# Minibinder variants against DNA-binding protein HB1

Target, DNA-binding protein HB1: MAYNKSDLVSKIAQKSNLTKAQAEAAVNAFQDVFVEAMKSGEGLKLTGLFSAERVKRAARTGRNPRTGEQIDIPASYGVRISAGSLLKKAVTE

Starting minibinder, 85 residues: SNKYEFLIIDLEEALEEYGDKMPEDIRNKIRELIKAAEDEDDDRVLITLQELLLMLIVAFGVDEVVMYVDGFGGTKAAIAAAVNH

A model of the two together, with the target as the first chain:
């Protein structure tokens, strides 16, 4: 079962000898900084863990999935997240 | 109508078709994303989407995942690829 945020906070407190309150504040700040980095277009790279970048998809034609009609789809932004080497090694066993 | 209409459709179809193949926390995150999209809360859509992408990488061991915030992407296809990885 995956760690949720509470599990992560508890593990970080254990490993860092921080209180749970201090670890929670750090995890919350990480979330805020991650979002800010994506909104600015700078992205986030945690070498070994993952990289996250804002990507652009060009305008194109497509189909309305409700009606089947051809429509013009404007250019837009997306998110790419890629696993780093430590993460890949961890999951290949 | 809703600017995330197609994102919502993709996500609902992904839950229906692949819900049995994913952990409950991922299903709940998809529901959070649908709610944010229904509310047209752009910031919550972005935040929740980023969380979902990370959860898919961790849960299914894929190398990368891409989704687009405009709802015209292959969101269901990206989930399917992760689940079947």
């Amino acid at each position: 079962m995956a760690y949720n945020k509470s599990d992560l906070v508890s593990k970080i407190a254990q490993k860092s000898n921080l209180t749970k309150a201090q670890a929670e504040a750090a995890v919350n700040a990480f979330q805020d900084v991650f979002v800010e980095a994506m909104k600015s277009g700078e992205g986030l790279k945690l070498t070994g863990l993952f990289s996250a970048e804002r990507v652009k998809r060009a305008a194109r034609t497509g189909r309305n999935p409700r009606t089947g009609e051809q429509i013009d789809i404007p250019a837009s932004y997306g998110v790419r997240i890629s696993a780093g080497s430590l993460l890949k090694k961890a999951v290949t066993e | 109508s809703n600017k995330y209409e197609f994102l919502i459709i993709d996500l609902e179809e992904a839950l229906e078709e692949y819900g049995d193949k994913m952990p409950e926390d991922i299903r709940n995150k998809i529901r959070e994303l649908i709610k944010a999209a229904e509310d047209e809360d752009d910031d919550r859509v972005l935040i929740t989407l980023q969380e979902l992408l990370l959860m898919l990488i961790v849960a299914f061991g894929v190398d990368e995942v891409v989704m687009y915030v405009d709802g015209f992407g292959g969101t269901k296809a990206a989930i399917a690829a992760a689940v079947n990885h």

The site on HB1 spanned helices carrying F34, V35, M38, K39, K88 and V91, strands carrying F50, V55, R57, R60 and the stretch from S76 to A83, and a loop carrying P65 and R66. It mixed hydrophobic side chains with positively charged ones.

All structures and binding outcomes here were computed, and none was measured. Each candidate was made from the running best and compared with it. That role first fell to the starting design, which could not be placed reliably on the target.

Candidate 1. The read on I to Q at position 57 was a probable loss in predicted affinity. Neither version had a dependable binding mode, so no contact explained the result. The edit made a hydrophobic side chain in the binder's third helix polar, which may have removed useful packing surface. It was dropped.

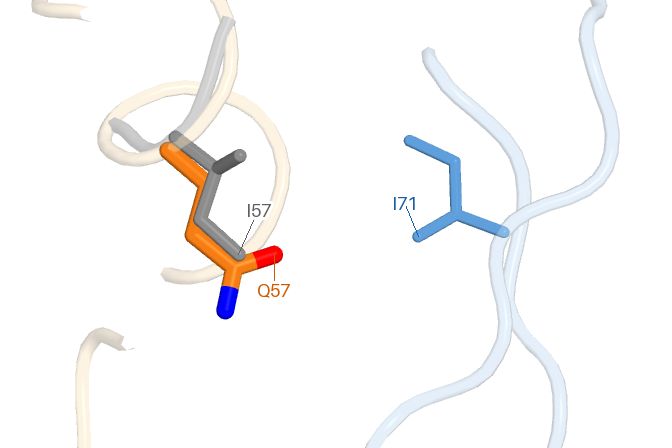
I to Q at position 57 with target I71, showing the old side chain in gray, the new one in orange and the target in blue. Dashes in these pictures mark polar contacts in a single prediction; the text follows the consensus of the predictions, so the two can differ.

Candidate 2. For D to L at position 63, the verdict was that predicted binding worsened. A binder loop traded a negative charge for a hydrophobic side chain. Losing an acid could be unhelpful against so basic a target, but the complex was uncertain before and after, and D63 stayed.

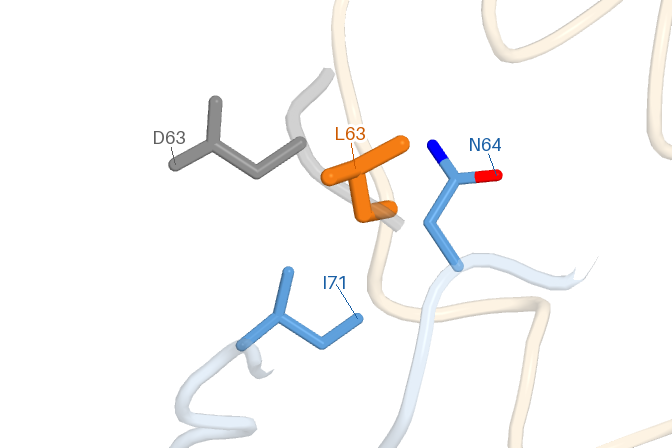
D to L at position 63, with target N64 and I71.

Candidate 3. With Q to N at position 50, the modelled complex seemed more loosely bound. The edit kept the amide on the binder's third helix but shortened its reach by one carbon. There were still no trustworthy contacts to account for the loss, and the starting design remained the running best.

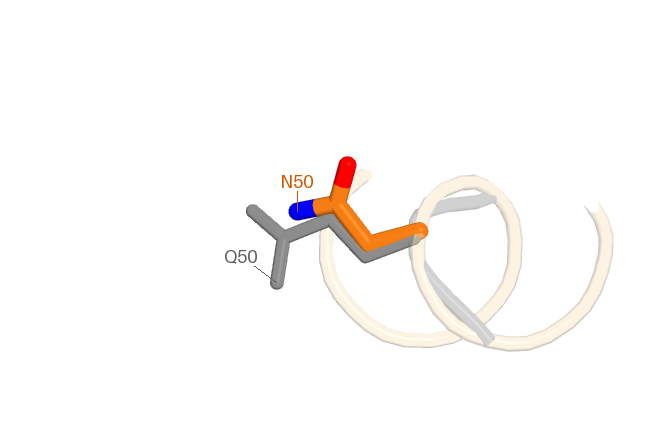
Q to N at position 50, with no target residue near enough to draw.

Candidate 4. The variant with L to M at position 49 was predicted to perform better than the running best. The binder now took up a well-defined position, with M49 of its third helix resting against target V79. Methionine is longer and more flexible than leucine while remaining hydrophobic, and may have reached that strand more easily. The edit was carried forward.

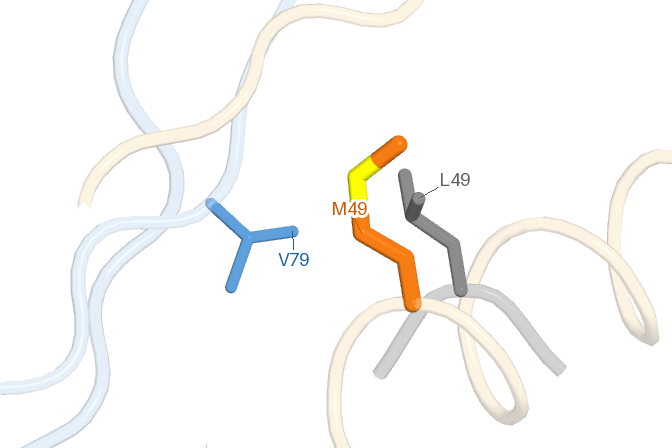
L to M at position 49, with target V79.

Candidate 5. Together, I to Q at position 9, M to F at position 49 and F to Y at position 72 greatly weakened predicted binding. Binder I9 had lain against target P65 and R66, M49 against V79, and F72 against I71 and I73. Afterwards the binder had no reliable placement. Added polarity at 9 and 72 or a rigid ring at 49 could each have disturbed the packing, and none of the edits was kept.

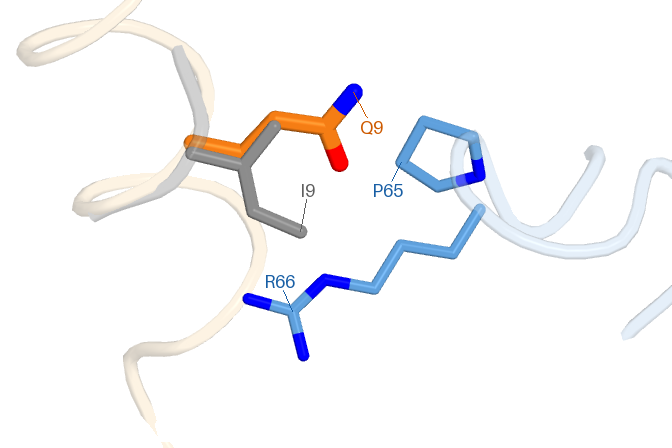
I to Q at position 9, with target P65 and R66.

Candidate 6. The read on L to D at position 46, Y to E at position 68 and F to D at position 72 was a large loss in expected affinity. Binder L46 had met target M38, Y68 had covered V55, R57 and G78, and F72 had met I71 and I73. With acids in their place, the binding mode became uncertain. Charge complementarity apparently could not replace that packing, although no single edit could be blamed.

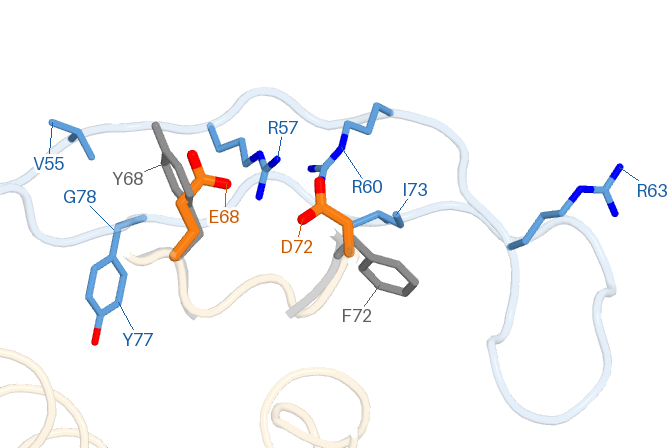
Y to E at position 68 and F to D at position 72, with target residues including V55, R57, I73 and G78.

Candidate 7. For Y to L at position 68, the verdict was that computed binding worsened sharply. The tyrosine on the binder's strand had spread across target V55, R57 and G78, whereas the leucine variant gave no dependable complex. A flat ring can lie along an arginine and over a glycine, so shape probably mattered beyond simple hydrophobicity. Y68 stayed.

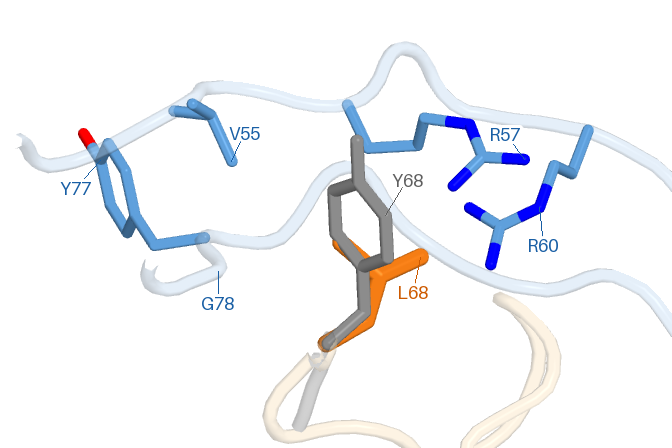
Y to L at position 68, with target V55, R57, R60, Y77 and G78.

Candidate 8. With L to Q at position 53, V to F at position 69 and F to L at position 72, the modelled complex seemed far more loosely bound. Binder L53 had sat on target V79 and I81, V69 had touched Y77 and shared a backbone hydrogen bond with it, and F72 had met I71 and I73. The new arrangement was too uncertain to apportion the loss, and the set was dropped.

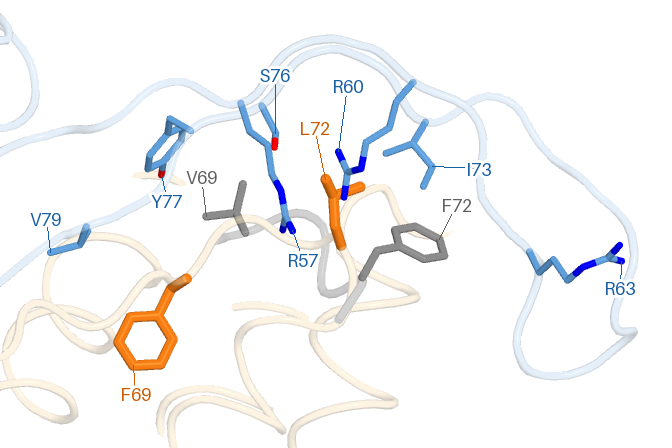
F to L at position 72 and V to F at position 69, with target residues including I73, Y77 and V79.

Candidate 9. The variant with E to K at position 5, L to M at position 46 and L to M at position 54 was predicted to perform far worse than the running best. Binder E5 had grazed target R66, L46 had met M38, and L54 had rested on F50 and I81. No clear binding mode survived. Lysine may have been repelled by R66, or the methionines may have fitted less well, but the edits were not separated.

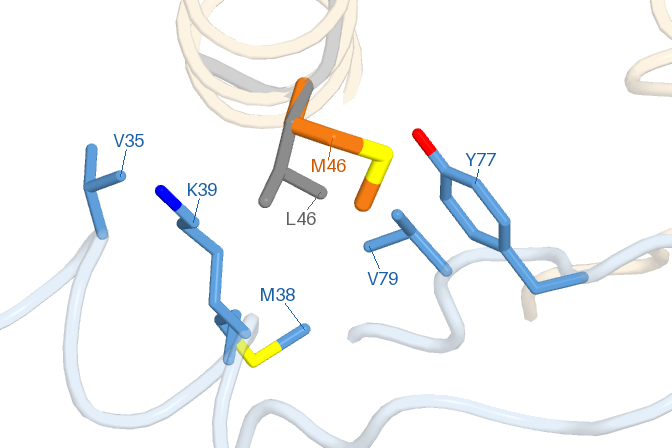
L to M at position 46, with target residues including V35, M38 and K39.

Candidate 10. E to D at position 64 greatly weakened predicted binding. On the binder's strand, E64 had lain against target R80 and S82, forming a salt bridge with the first and a hydrogen bond with the second. The aspartate variant could not be placed with confidence. Since the charge was unchanged, shorter reach was a likely cause, and E64 stayed.

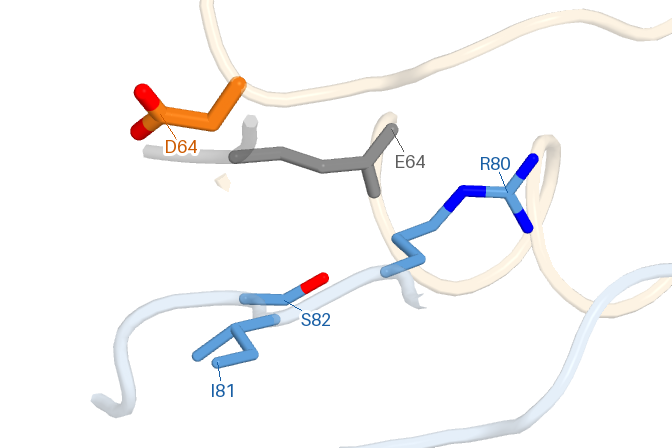
E to D at position 64, with target R80, I81 and S82.

Candidate 11. The read on I to V at position 47, Q to W at position 50 and M to Q at position 67 was a steep fall in predicted affinity. Binder I47 had contacted target Q31 and V35, Q50 had contacted F34 and V79, and the M67 backbone had hydrogen-bonded to that of V79. The variant's interface was unresolved. Tryptophan might have crowded it, though the smaller side chain at 47 or the polar one at 67 could also have contributed.

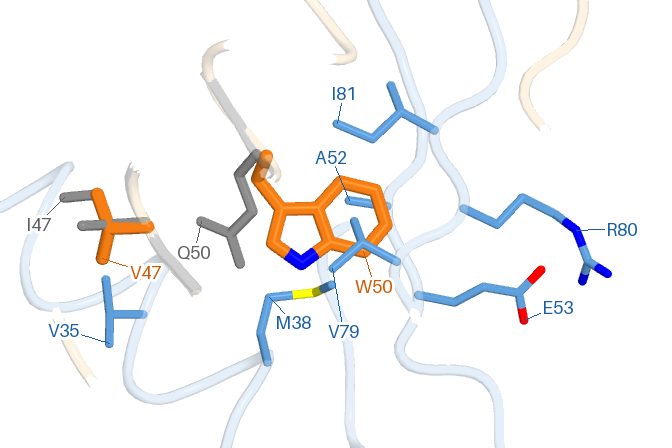
Q to W at position 50 and I to V at position 47, with target residues including V35, M38 and V79.

Candidate 12. For I to V at position 57, G to W at position 61 and V to I at position 62, the verdict was that modelled binding worsened greatly. Binder I57 had leaned on target I81 and L87, while loop residues G61 and V62 had only brushed V91 and A83, respectively. No reliable contacts remained. Replacing glycine may have strained the loop, and trimming I57 may have left a gap, but neither effect was isolated.

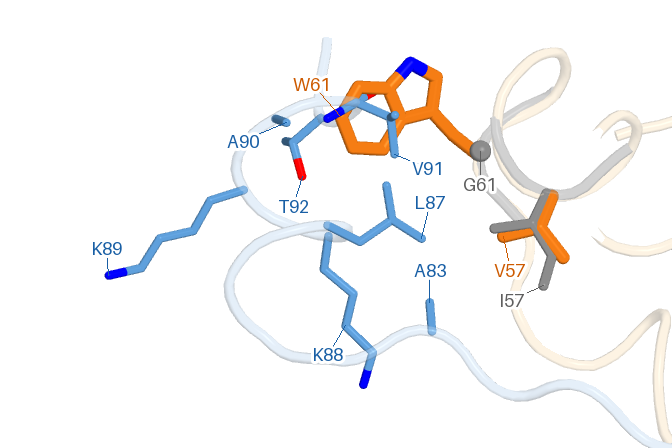
I to V at position 57 and G to W at position 61, with target residues including A83, L87 and V91.

Candidate 13. With V to F at position 69 alone, the modelled complex seemed more tightly bound. Binder F69 kept the backbone hydrogen bond and packing with target Y77 and extended onto G78 and V79. That broader coverage apparently outweighed a contact lost elsewhere, between binder F6 and target I71. The edit was carried forward, and it suggested that candidate 8 had suffered from its other edits or their combination.

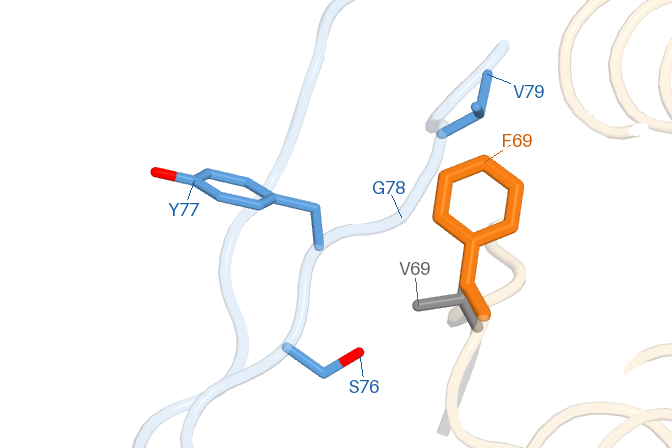
V to F at position 69, with target S76, Y77, G78 and V79.

Candidate 14. The variant with V to Q at position 66 was predicted to perform far worse than the running best. Binder V66 had rested against target R80, and with glutamine the complex was no longer well defined. Valine favors strand geometry, which may have helped in this particular sequence, but the contacts did not explain so large a loss. The running best was unchanged.

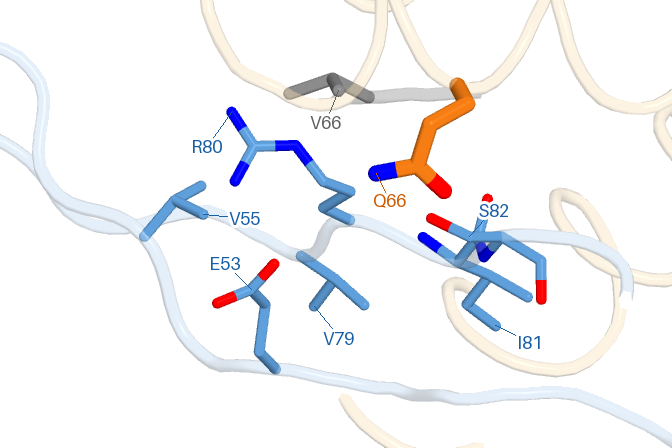
V to Q at position 66, with target residues including V55, R80 and S82.

Candidate 15. V to T at position 66 greatly weakened computed binding. Threonine kept the branched shape of the valine that had met target R80, exchanging a methyl for a hydroxyl, yet the binder's placement became uncertain. Branching alone therefore seemed insufficient in this background, and the edit was dropped.

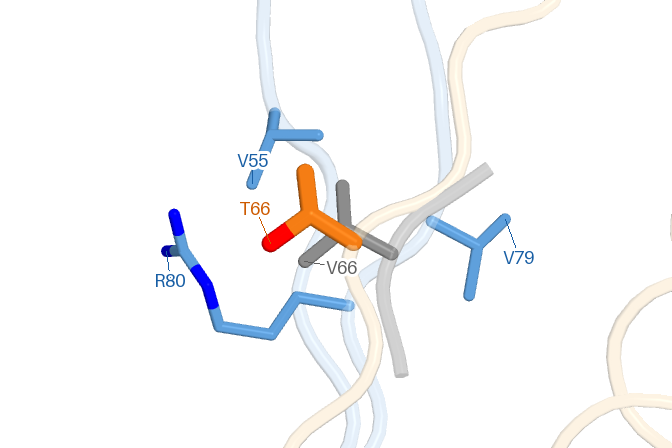
V to T at position 66, with target V55, V79 and R80.

Candidate 16. The read on L to Q at position 53 alone was a large loss in predicted affinity. Binder L53 had covered target V79 and I81, and the glutamine variant had no dependable position. Those hydrophobic side chains offer an amide no hydrogen-bond partner, which probably made it costly to bury. This edit could also have accounted for much of the loss in candidate 8. L53 stayed.

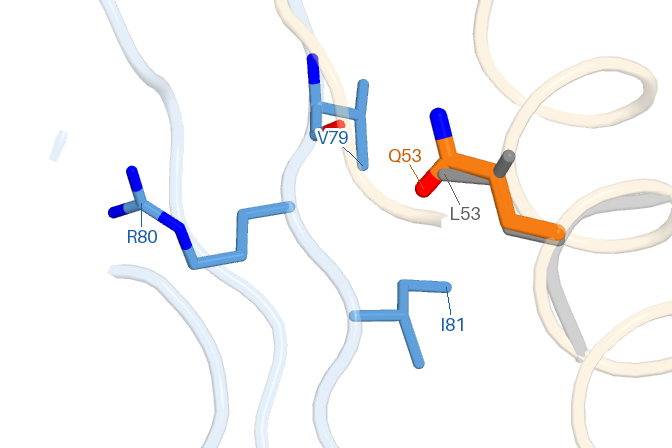
L to Q at position 53, with target V79, R80 and I81.

Candidate 17. For D to E at position 25, Q to A at position 50 and V to Q at position 66, the verdict was that predicted binding improved. In the binder's second helix, D25 had hydrogen-bonded to the backbone of target A2, whereas E25 only grazed M1. Binder A50 kept the contact with target F34 using a smaller, nonpolar side chain, and Q66 still lay against target R80 while adding a hydrogen bond to it. Because Q66 alone had fared badly, its effect seemed to depend on the accompanying edits. All three were carried forward, with no individual credit.

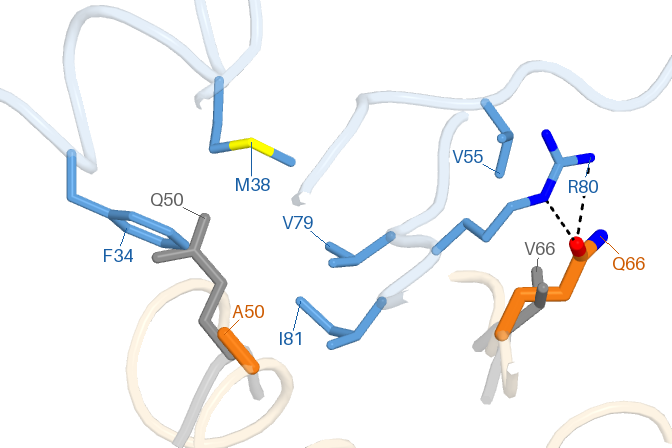
Q to A at position 50 and V to Q at position 66, with target residues including F34, V79 and R80.

Candidate 18. With F to D at position 69, the modelled complex seemed more loosely bound. Binder D69 retained the backbone hydrogen bond to target Y77 but gave up the ring's packing on Y77, G78 and V79. Elsewhere, binder I47 gained contact with target F34 and D70 gained a hydrogen bond to S76, while G71 lost its backbone hydrogen bond to R57. The gains apparently did not cover the losses, and F69 stayed.

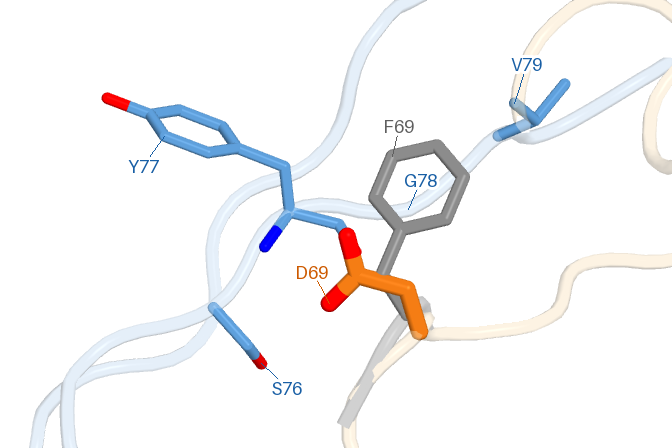
F to D at position 69, with target S76, Y77, G78 and V79.

The overall best was candidate 17, which differed from the start by E25, M49, A50, Q66 and F69. It was predicted to bind far better than the start, through a confidently modelled interface.

Its sequence: SNKYEFLIIDLEEALEEYGDKMPEEIRNKIRELIKAAEDEDDDRVLITMAELLLMLIVAFGVDEVQMYFDGFGGTKAAIAAAVNH

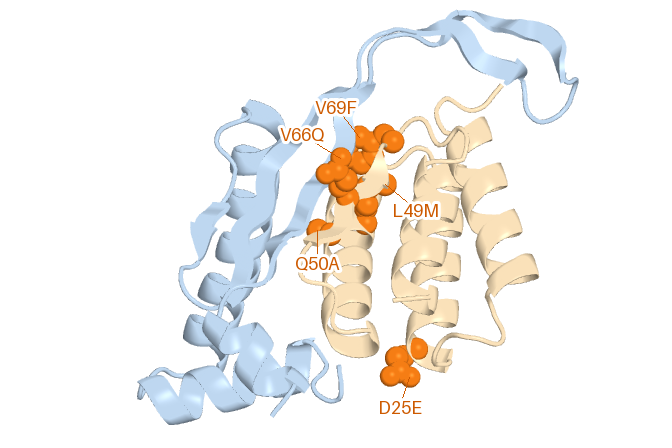
The whole final complex, with the target in pale blue, the binder in pale orange and side chains that differ from the start as orange spheres.

Against HB1, the predictions favored a hydrophobic face on the binder's third helix. L46 and I47 lay over target V35, a small A50 met F34, and M49, L53, L54 and I57 covered the patch formed by V79, I81 and F50. Alongside it, binder residues 63, 65, 67 and 69 paired backbone to backbone with target A83, I81, V79 and Y77. Aromatic rings were favored at 68 and 69, and F72 covered target I71 and I73, although it was never edited alone.

The favored design also matched the target's positive charges with acids: binder E5 with R66, D43 with K39, D63 with K88, E64 with R80, and D70 with R57 and R60. The predictions argued against glutamine at 53 or 57, removing the acid at 63, shortening it at 64, and giving up the ring at 68 or 69. Glutamine at 66 was favored only in the company of A50 and E25.